The target was an acylphosphatase from Sphingomonadales, or possibly one domain of it. The binder was an antibody Fv with a heavy and a light chain.

Target sequence: MVTQRILVSGRVQGVGFRDWVVRTAQRSGLTGWVRNVKDGRVEILVSGEDETVAKLVEGCHEGSPLARVEHVEAFSAEGEKQAKGFTKRFTA

Starting design: VH: EVKLQESGGGLVQPGGSLKLSCATSGFTIRYYNMYWVRQTPEKRLEWVAYILLVLGLPYYPDTVKGRFTISRDNAKNTLYLQMSRLKSEDTAMYYCARADLFIAIDYWGQGTTVTVSS VL: DIVLTQSPSSLSASLGDTITITCHASQNVNDYLSWYQQKPGNIPKLLIYKASTLYTGVPSRFSGSGSGTGFTLTISSLQPEDIATYYCQQDPGPTSTFGGGTKLEIK

Predicted structure:
């Protein structure tokens, strides 16, 4: 069980990327949230099995079909509040 | 045009192994959840494996976990099911199927029959 | 495991009738429930996903409703081509299950 914060840069807003994250996380048993950031990035907080979280980080390099991902940064976020399920949050 | 075609079914003794293949065309399997769903002689539908789009993580019900392995070759647009330690209750028509992340299973293959008999 | 219980297991109805088929989930599946039609000798085909959304090309006489644990497929103005077995499927992830099926015959 690990918790990570992921920041995704590129053409990642308005292209179905957050919806892709939500359903992918739900189908893989991950919890957390995803939101747009005003600087144009997408931010993800995710908790789950180590390998599954790592695969999500790798998958974010592709994302949804219309996304054009340029950079993915992942940080340890242990101690963050654990979410129930996986949802979108308001833009920050 | 979306097409899925299974192959590799047949008659096998209990304890035996088979590898099923599903050739696909008209879409890129990496961007879809890909399933193996079987239909028993009693006409019940049972999910037996899926592989999660992009991430490639496999999932199985307890009834086949440890005996079946789903895999995909994205370059060949081909899905596989390796079945081991087969039992009589594994006798079924095995369908390859695809599901969009947000829809359900929208395309099914024609199926390949697996018969496990002593 | 989430068990889906379909009712009835079979039914017989007349052309032009409206019928309902129910699917009960042993746990909350939100709206991640779909309905499939399998005509005799054919492969299954998708009718409804996300509880109530009609799949492309499906006649509007098919409709779905429900959320959580209780779901209904309604078929109005029954046609001869509606002779089939109907299955529900839940798929909130990471697991999936199907209902036992409902065999529909038309008198």

The site was mostly helical. One target stretch presented D19, W20, R23, T24, Q26, R27 and S28, followed by G29 in a loop, and another presented E51, T52, K55, L56, G59 and E62. Numbering runs sequentially along each chain, not by an antibody scheme, and binder residues are labelled heavy or light.

Nothing was measured: all structures and effects on binding were predicted by a model. Each trial mutated the best design so far, called the incumbent, and was compared with it.

## Trial 1: light S96T

Light S96, in CDR-L3, had no stable contact with the target. Light S96T appeared to improve predicted binding and was carried forward. Threonine made no stable contact either, so the interface did not explain the gain. Its branched side chain may have steadied the loop.

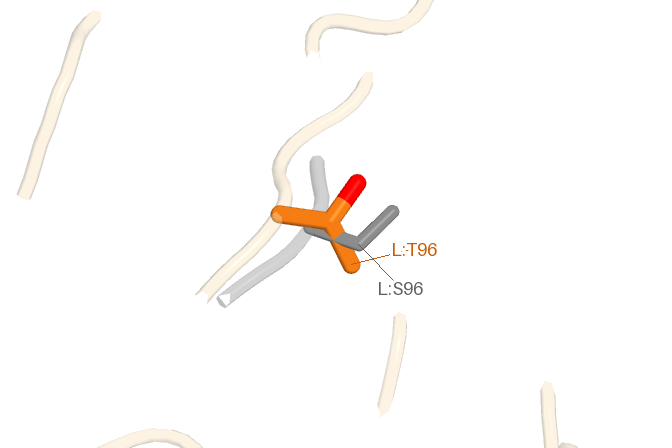
Light S96T is shown with no target residue near enough to draw; close-ups use gray for the old side chain, orange for the new and blue for the target. Each close-up shows one of several predicted models, with close polar atoms joined by dashes; the discussion ignores those that don't recur across predictions.

## Trial 2: heavy L52Y

Heavy L52, in CDR-H2, rested against target R27 and S28. On heavy L52Y, predicted binding went down sharply, and the incumbent stayed. The variant could not be placed on the target with confidence. A long, rigid ring probably did not fit where leucine had met the helix.

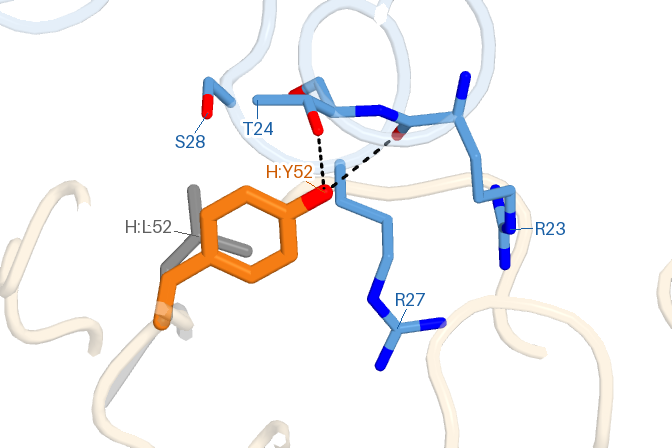
Heavy L52Y is shown with target R23, T24, R27 and S28.

## Trial 3: heavy L101P

Heavy L101, in CDR-H3, lay against target W20 and R23. The heavy L101P variant was expected to bind far less tightly than the incumbent and was dropped.

Proline only grazed target R23 and R27, and the backbone hydrogen bond from light P92 to R23 disappeared. New packing by heavy R30, Y31 and N33 did not compensate. Proline likely removed useful hydrophobic cover from W20 while constraining the loop.

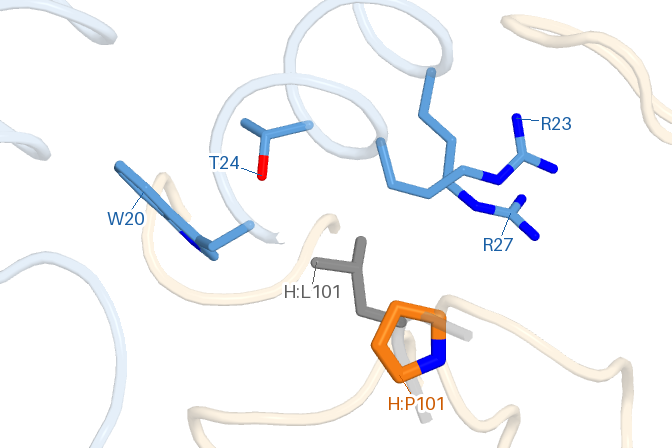
Heavy L101P is shown with target W20, R23, T24 and R27.

## Trial 4: heavy L52W

Tryptophan replaced heavy L52, the leucine touching target R27 and S28. Heavy L52W appeared to impair modelled binding severely and was discarded. As with tyrosine, no reliable binding arrangement emerged, which strengthened the inference that this position had little room for a large aromatic.

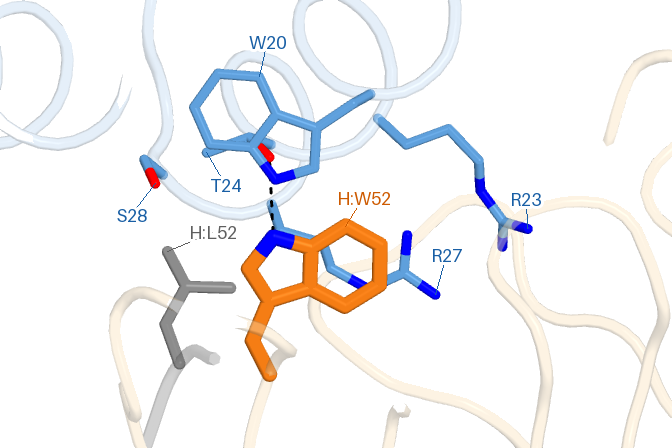
Heavy L52W is shown with target W20, R23, T24, R27 and S28.

## Trial 5: heavy Y35W and L101F

Heavy Y35, in CDR-H1, hydrogen-bonded to target R27, while heavy L101 touched W20 and R23. With heavy Y35W and L101F together, predicted binding went down, and neither was kept.

Tryptophan, lacking the hydroxyl, made only marginal contact with R27, and phenylalanine lay against target D19 and W20. Neighboring contacts shifted both ways, with heavy F102 losing its hold on target R23. The missing hydrogen bond and the added bulk were both plausible costs, which this trial could not separate.

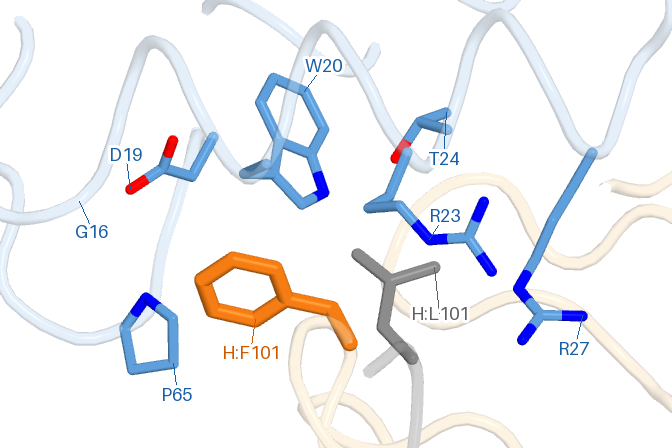
Heavy L101F is shown with target G16, D19, W20, R23, T24, R27 and P65.

## Trial 6: light Y32V and D91S

Light Y32, in CDR-L1, leaned on target R23 and hydrogen-bonded to Q26. Light D91, in CDR-L3, made a backbone hydrogen bond to R23 and a salt bridge with target R27. The variant with light Y32V and D91S was predicted to bind much less tightly than the incumbent and was set aside.

Valine had no lasting contact, serine scarcely reached R27, and light P92 lost its backbone bond to R23. Shortening both side chains apparently dismantled a polar network, though neither could be blamed alone.

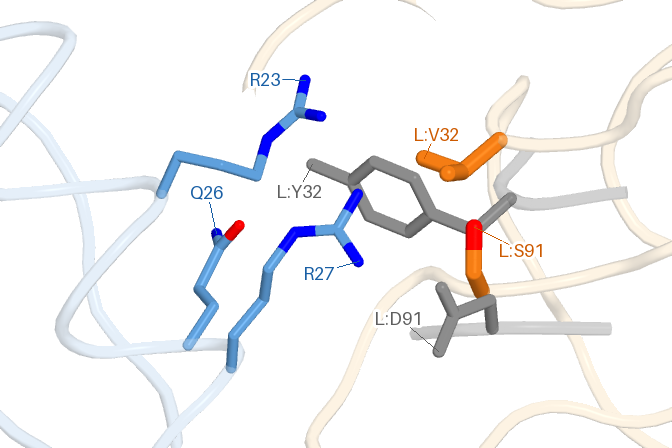
Light Y32V and D91S are shown with target R23, Q26 and R27.

## Trial 7: light P94Q

In the incumbent, light P94 of CDR-L3 only brushed target Q26, R27 and G29. Light P94Q appeared to improve computed binding and joined the incumbent.

Glutamine settled against target S28 and G29. The backbone of light G93 gained a hydrogen bond to target R27, and heavy Y50 added packing and further hydrogen bonding to that arginine. Removing proline may have freed the loop to fit around the end of the helix.

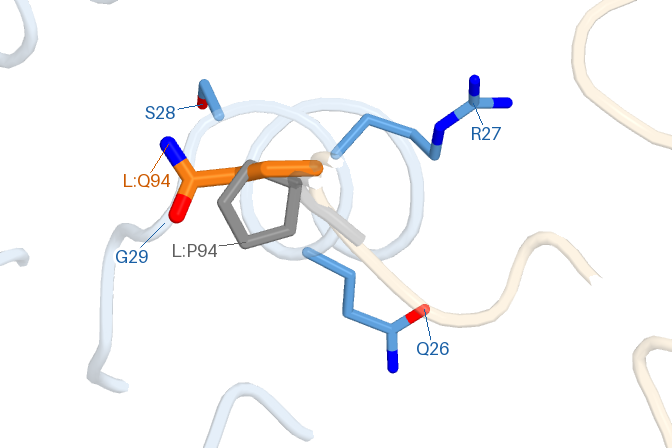
Light P94Q is shown with target Q26, R27, S28 and G29.

## Trial 8: light N30E and P92Y

Light N30, in CDR-L1, had no persistent target contact, and light P92, in CDR-L3, bonded to target R23 through its backbone. With light N30E and P92Y, predicted binding went up, and both were carried forward.

Glutamate just reached target Q26, and tyrosine kept the backbone bond. Such small contact changes left the gain unexplained. Negative charge near an arginine-rich helix or a less constrained loop could have helped, but neither mutation was tested alone.

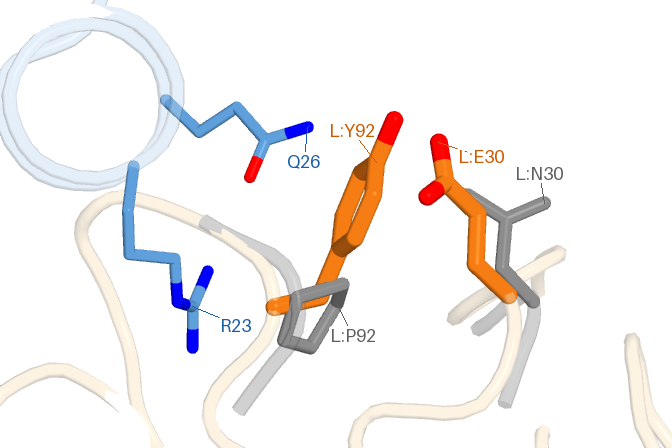
Light N30E and P92Y are shown with target R23 and Q26.

## Trial 9: heavy L101Y

Tyrosine replaced heavy L101, which still touched target W20 and R23. The heavy L101Y variant was expected to bind less tightly than the incumbent and was not kept.

The ring contacted target D19 and W20 but not R23. Heavy L53 gained packing against W20, while heavy L57 lost target T52. Leucine's smaller, flexible shape probably suited the space between W20 and R23 better.

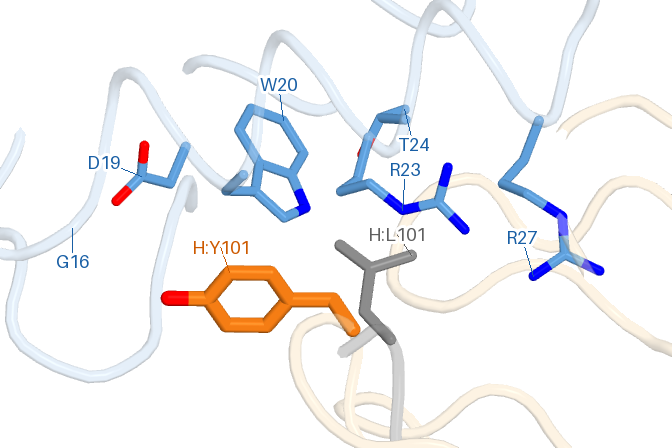
Heavy L101Y is shown with target G16, D19, W20, R23, T24 and R27.

## Trial 10: heavy Y50R

Heavy Y50, in CDR-H2, lay along target R27 and hydrogen-bonded to both its backbone and its side chain. Heavy Y50R appeared to impair predicted binding, so tyrosine stayed.

Arginine kept the packing and the backbone bond but put a positive charge beside R27. Heavy Y35 and light Y32 lost their hydrogen bonds to the target, and heavy F102 came off target R23. Repulsion between like charges likely disturbed the surrounding network.

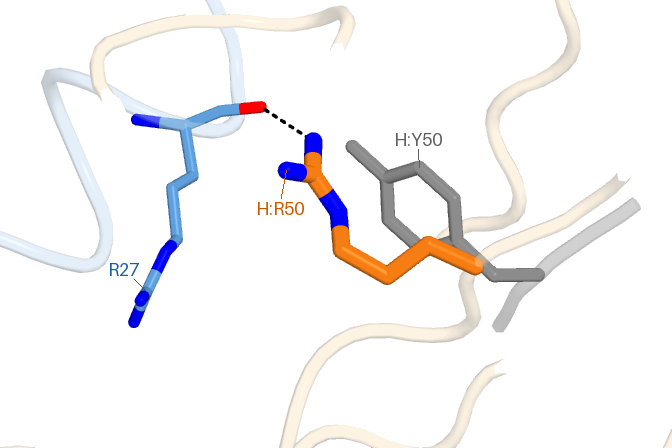
Heavy Y50R is shown with target R27.

## Trial 11: heavy L101F

Phenylalanine was now tried alone in place of heavy L101, against target W20 and R23. On heavy L101F, predicted binding went down, and leucine remained.

The ring reached both of those residues, but neighboring heavy F102 lost contact with R23. Keeping the same partners was therefore not enough. As with tyrosine, the extra bulk probably fitted less well.

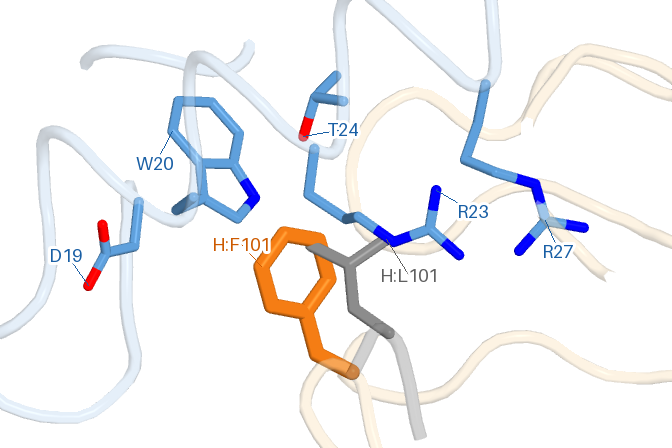
Heavy L101F is shown with target D19, W20, R23, T24 and R27.

## Trial 12: heavy F102M

Heavy F102, in CDR-H3, covered target D19 and R23. The heavy F102M variant was expected to bind about as well as the incumbent, which was retained.

Methionine kept R23 but gave up D19, and heavy V54 picked up target E62. A flexible hydrophobic chain seemed able to stand in for the ring against the arginine.

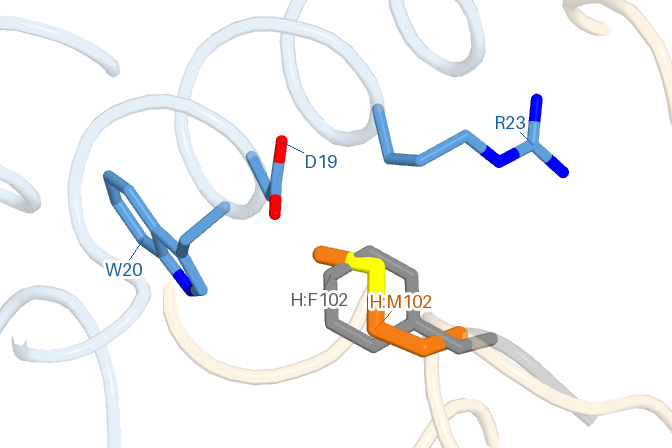
Heavy F102M is shown with target D19, W20 and R23.

## Trial 13: light Y92Q

Light Y92 held target R23 through a backbone hydrogen bond. Light Y92Q appeared to have essentially no effect on modelled binding, and tyrosine stayed.

Glutamine preserved the bond, as proline and tyrosine had. The contact belonged to the main chain, which probably explained why the aromatic ring was dispensable.

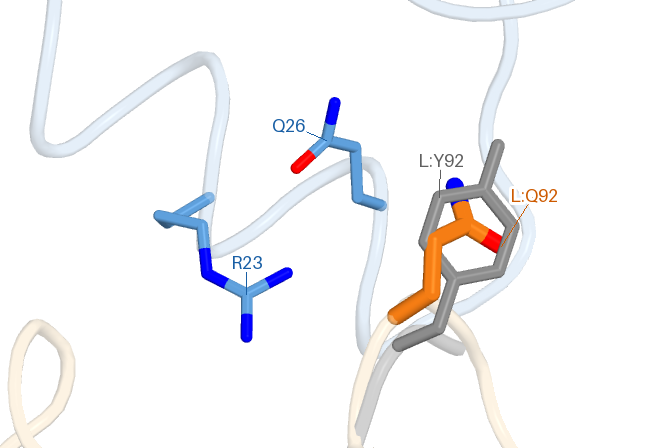
Light Y92Q is shown with target R23 and Q26.

## Trial 14: heavy L53E

Heavy L53, in CDR-H2, made only glancing contact with target W20 in the incumbent. On heavy L53E, predicted binding went up, and the mutation was adopted.

Glutamate hydrogen-bonded to W20, and heavy V54 gained packing against target E62. Tryptophan is largely hydrophobic, but its ring NH is a donor. Giving that group an acceptor was likely worth more than a loose nonpolar contact.

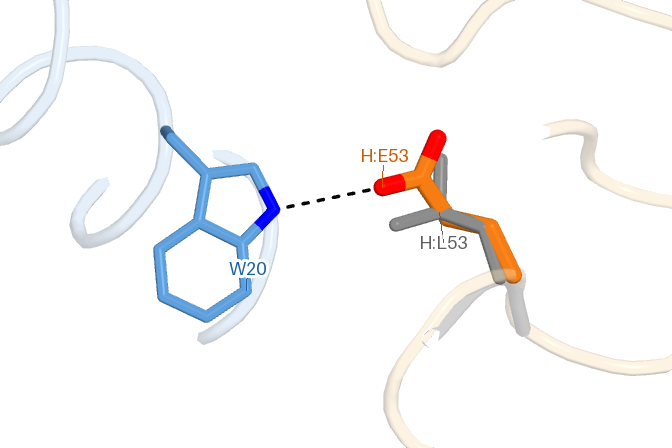
Heavy L53E is shown with target W20.

## Trial 15: heavy E53I

Isoleucine replaced heavy E53, the hydrogen-bond partner of target W20. The heavy E53I variant was predicted to bind less tightly than the incumbent, so glutamate stayed.

Isoleucine nestled against target W20 and T24 but could not form the bond, and heavy Y59 lost target S28. With both leucine and isoleucine behind glutamate, polar chemistry seemed to matter more here than packing.

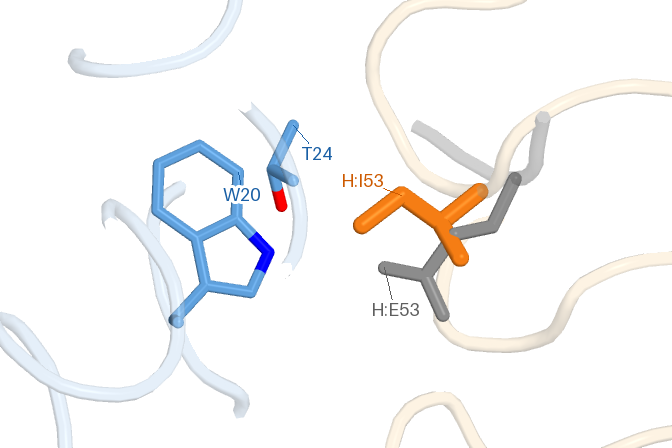
Heavy E53I is shown with target W20 and T24.

## Trial 16: heavy F102L

Leucine replaced heavy F102, which lay over target D19 and R23. Heavy F102L appeared to leave predicted binding about the same and was not adopted.

Leucine kept both partners, although heavy L57 slipped off target T52. Together with methionine, it suggested that a sizeable hydrophobic side chain sufficed, aromatic or not.

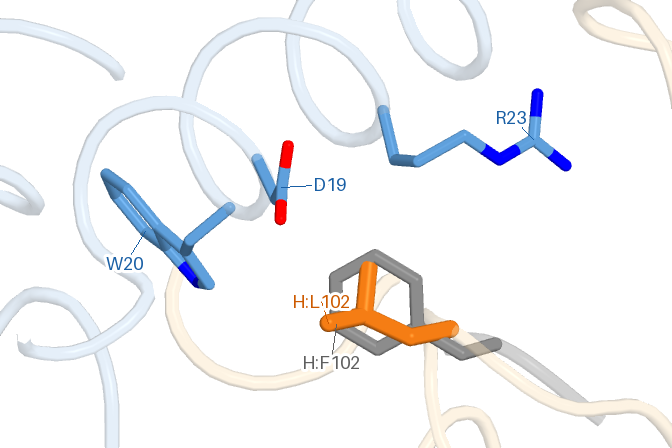
Heavy F102L is shown with target D19, W20 and R23.

## Trial 17: light D91N

Light D91 by now formed salt bridges with target R23 and R27, alongside its backbone bond to R23. On light D91N, predicted binding stayed roughly level, and aspartate was retained.

Asparagine lost the salt bridges but kept the backbone bond and hydrogen-bonded to R23 through its side chain. A neutral polar group of similar shape apparently served about as well as the charge.

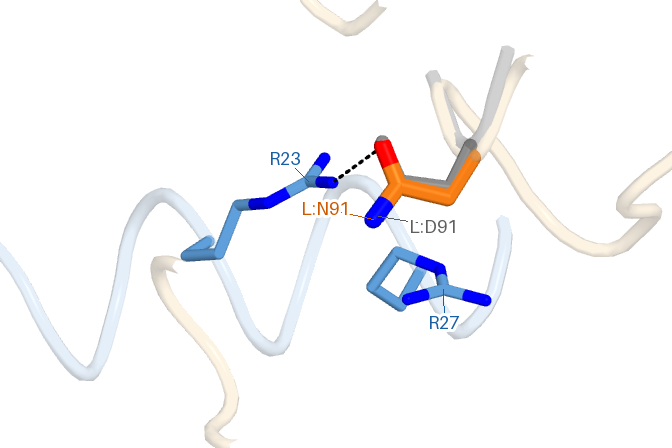
Light D91N is shown with target R23 and R27.

## The final design and the target's preferences

The best design overall came from trial 14 and carried heavy L53E with light N30E, P92Y, P94Q and S96T. It was predicted to bind far better than the starting design, with a confidently modelled interface.

Final design: VH: EVKLQESGGGLVQPGGSLKLSCATSGFTIRYYNMYWVRQTPEKRLEWVAYILEVLGLPYYPDTVKGRFTISRDNAKNTLYLQMSRLKSEDTAMYYCARADLFIAIDYWGQGTTVTVSS VL: DIVLTQSPSSLSASLGDTITITCHASQNVEDYLSWYQQKPGNIPKLLIYKASTLYTGVPSRFSGSGSGTGFTLTISSLQPEDIATYYCQQDYGQTTTFGGGTKLEIK

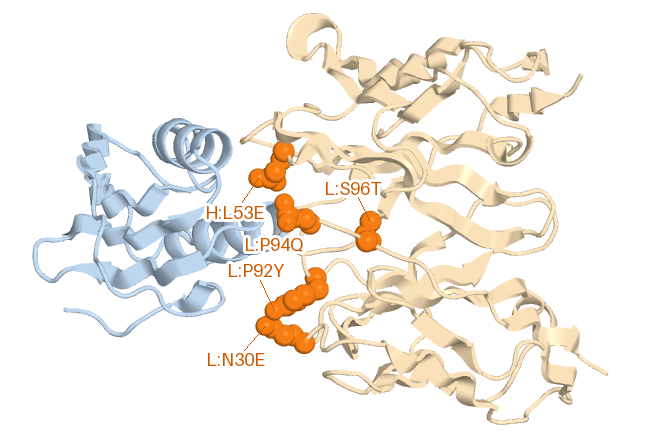
The whole final complex is shown with the target in pale blue, the binder in pale orange and the side chains that differ from the start as orange spheres.

The predictions favored an interface built around target W20, R23 and R27. At W20, they favored a hydrogen-bond acceptor, glutamate at heavy 53, together with leucine at heavy 101. Around the arginines, they favored keeping tyrosines at heavy 35, heavy 50 and light 32, although only heavy 50 was tested alone. Light 91 accepted aspartate or asparagine. Near target S28 and G29, they favored leucine at heavy 52 and glutamine over proline at light 94.

Heavy 102 tolerated phenylalanine, methionine or leucine, and light 92, working through its backbone, took tyrosine or glutamine. Heavy R30 and Y31 held target E62, and heavy V54, L55 and L57 covered the helix running from target T52 to E62, but these positions were never varied.

The predictions argued against large aromatics at heavy 52, proline or aromatics at heavy 101, purely hydrophobic side chains at heavy 53, shortening light 32 and 91 together, and a positive charge at heavy 50 beside target R27.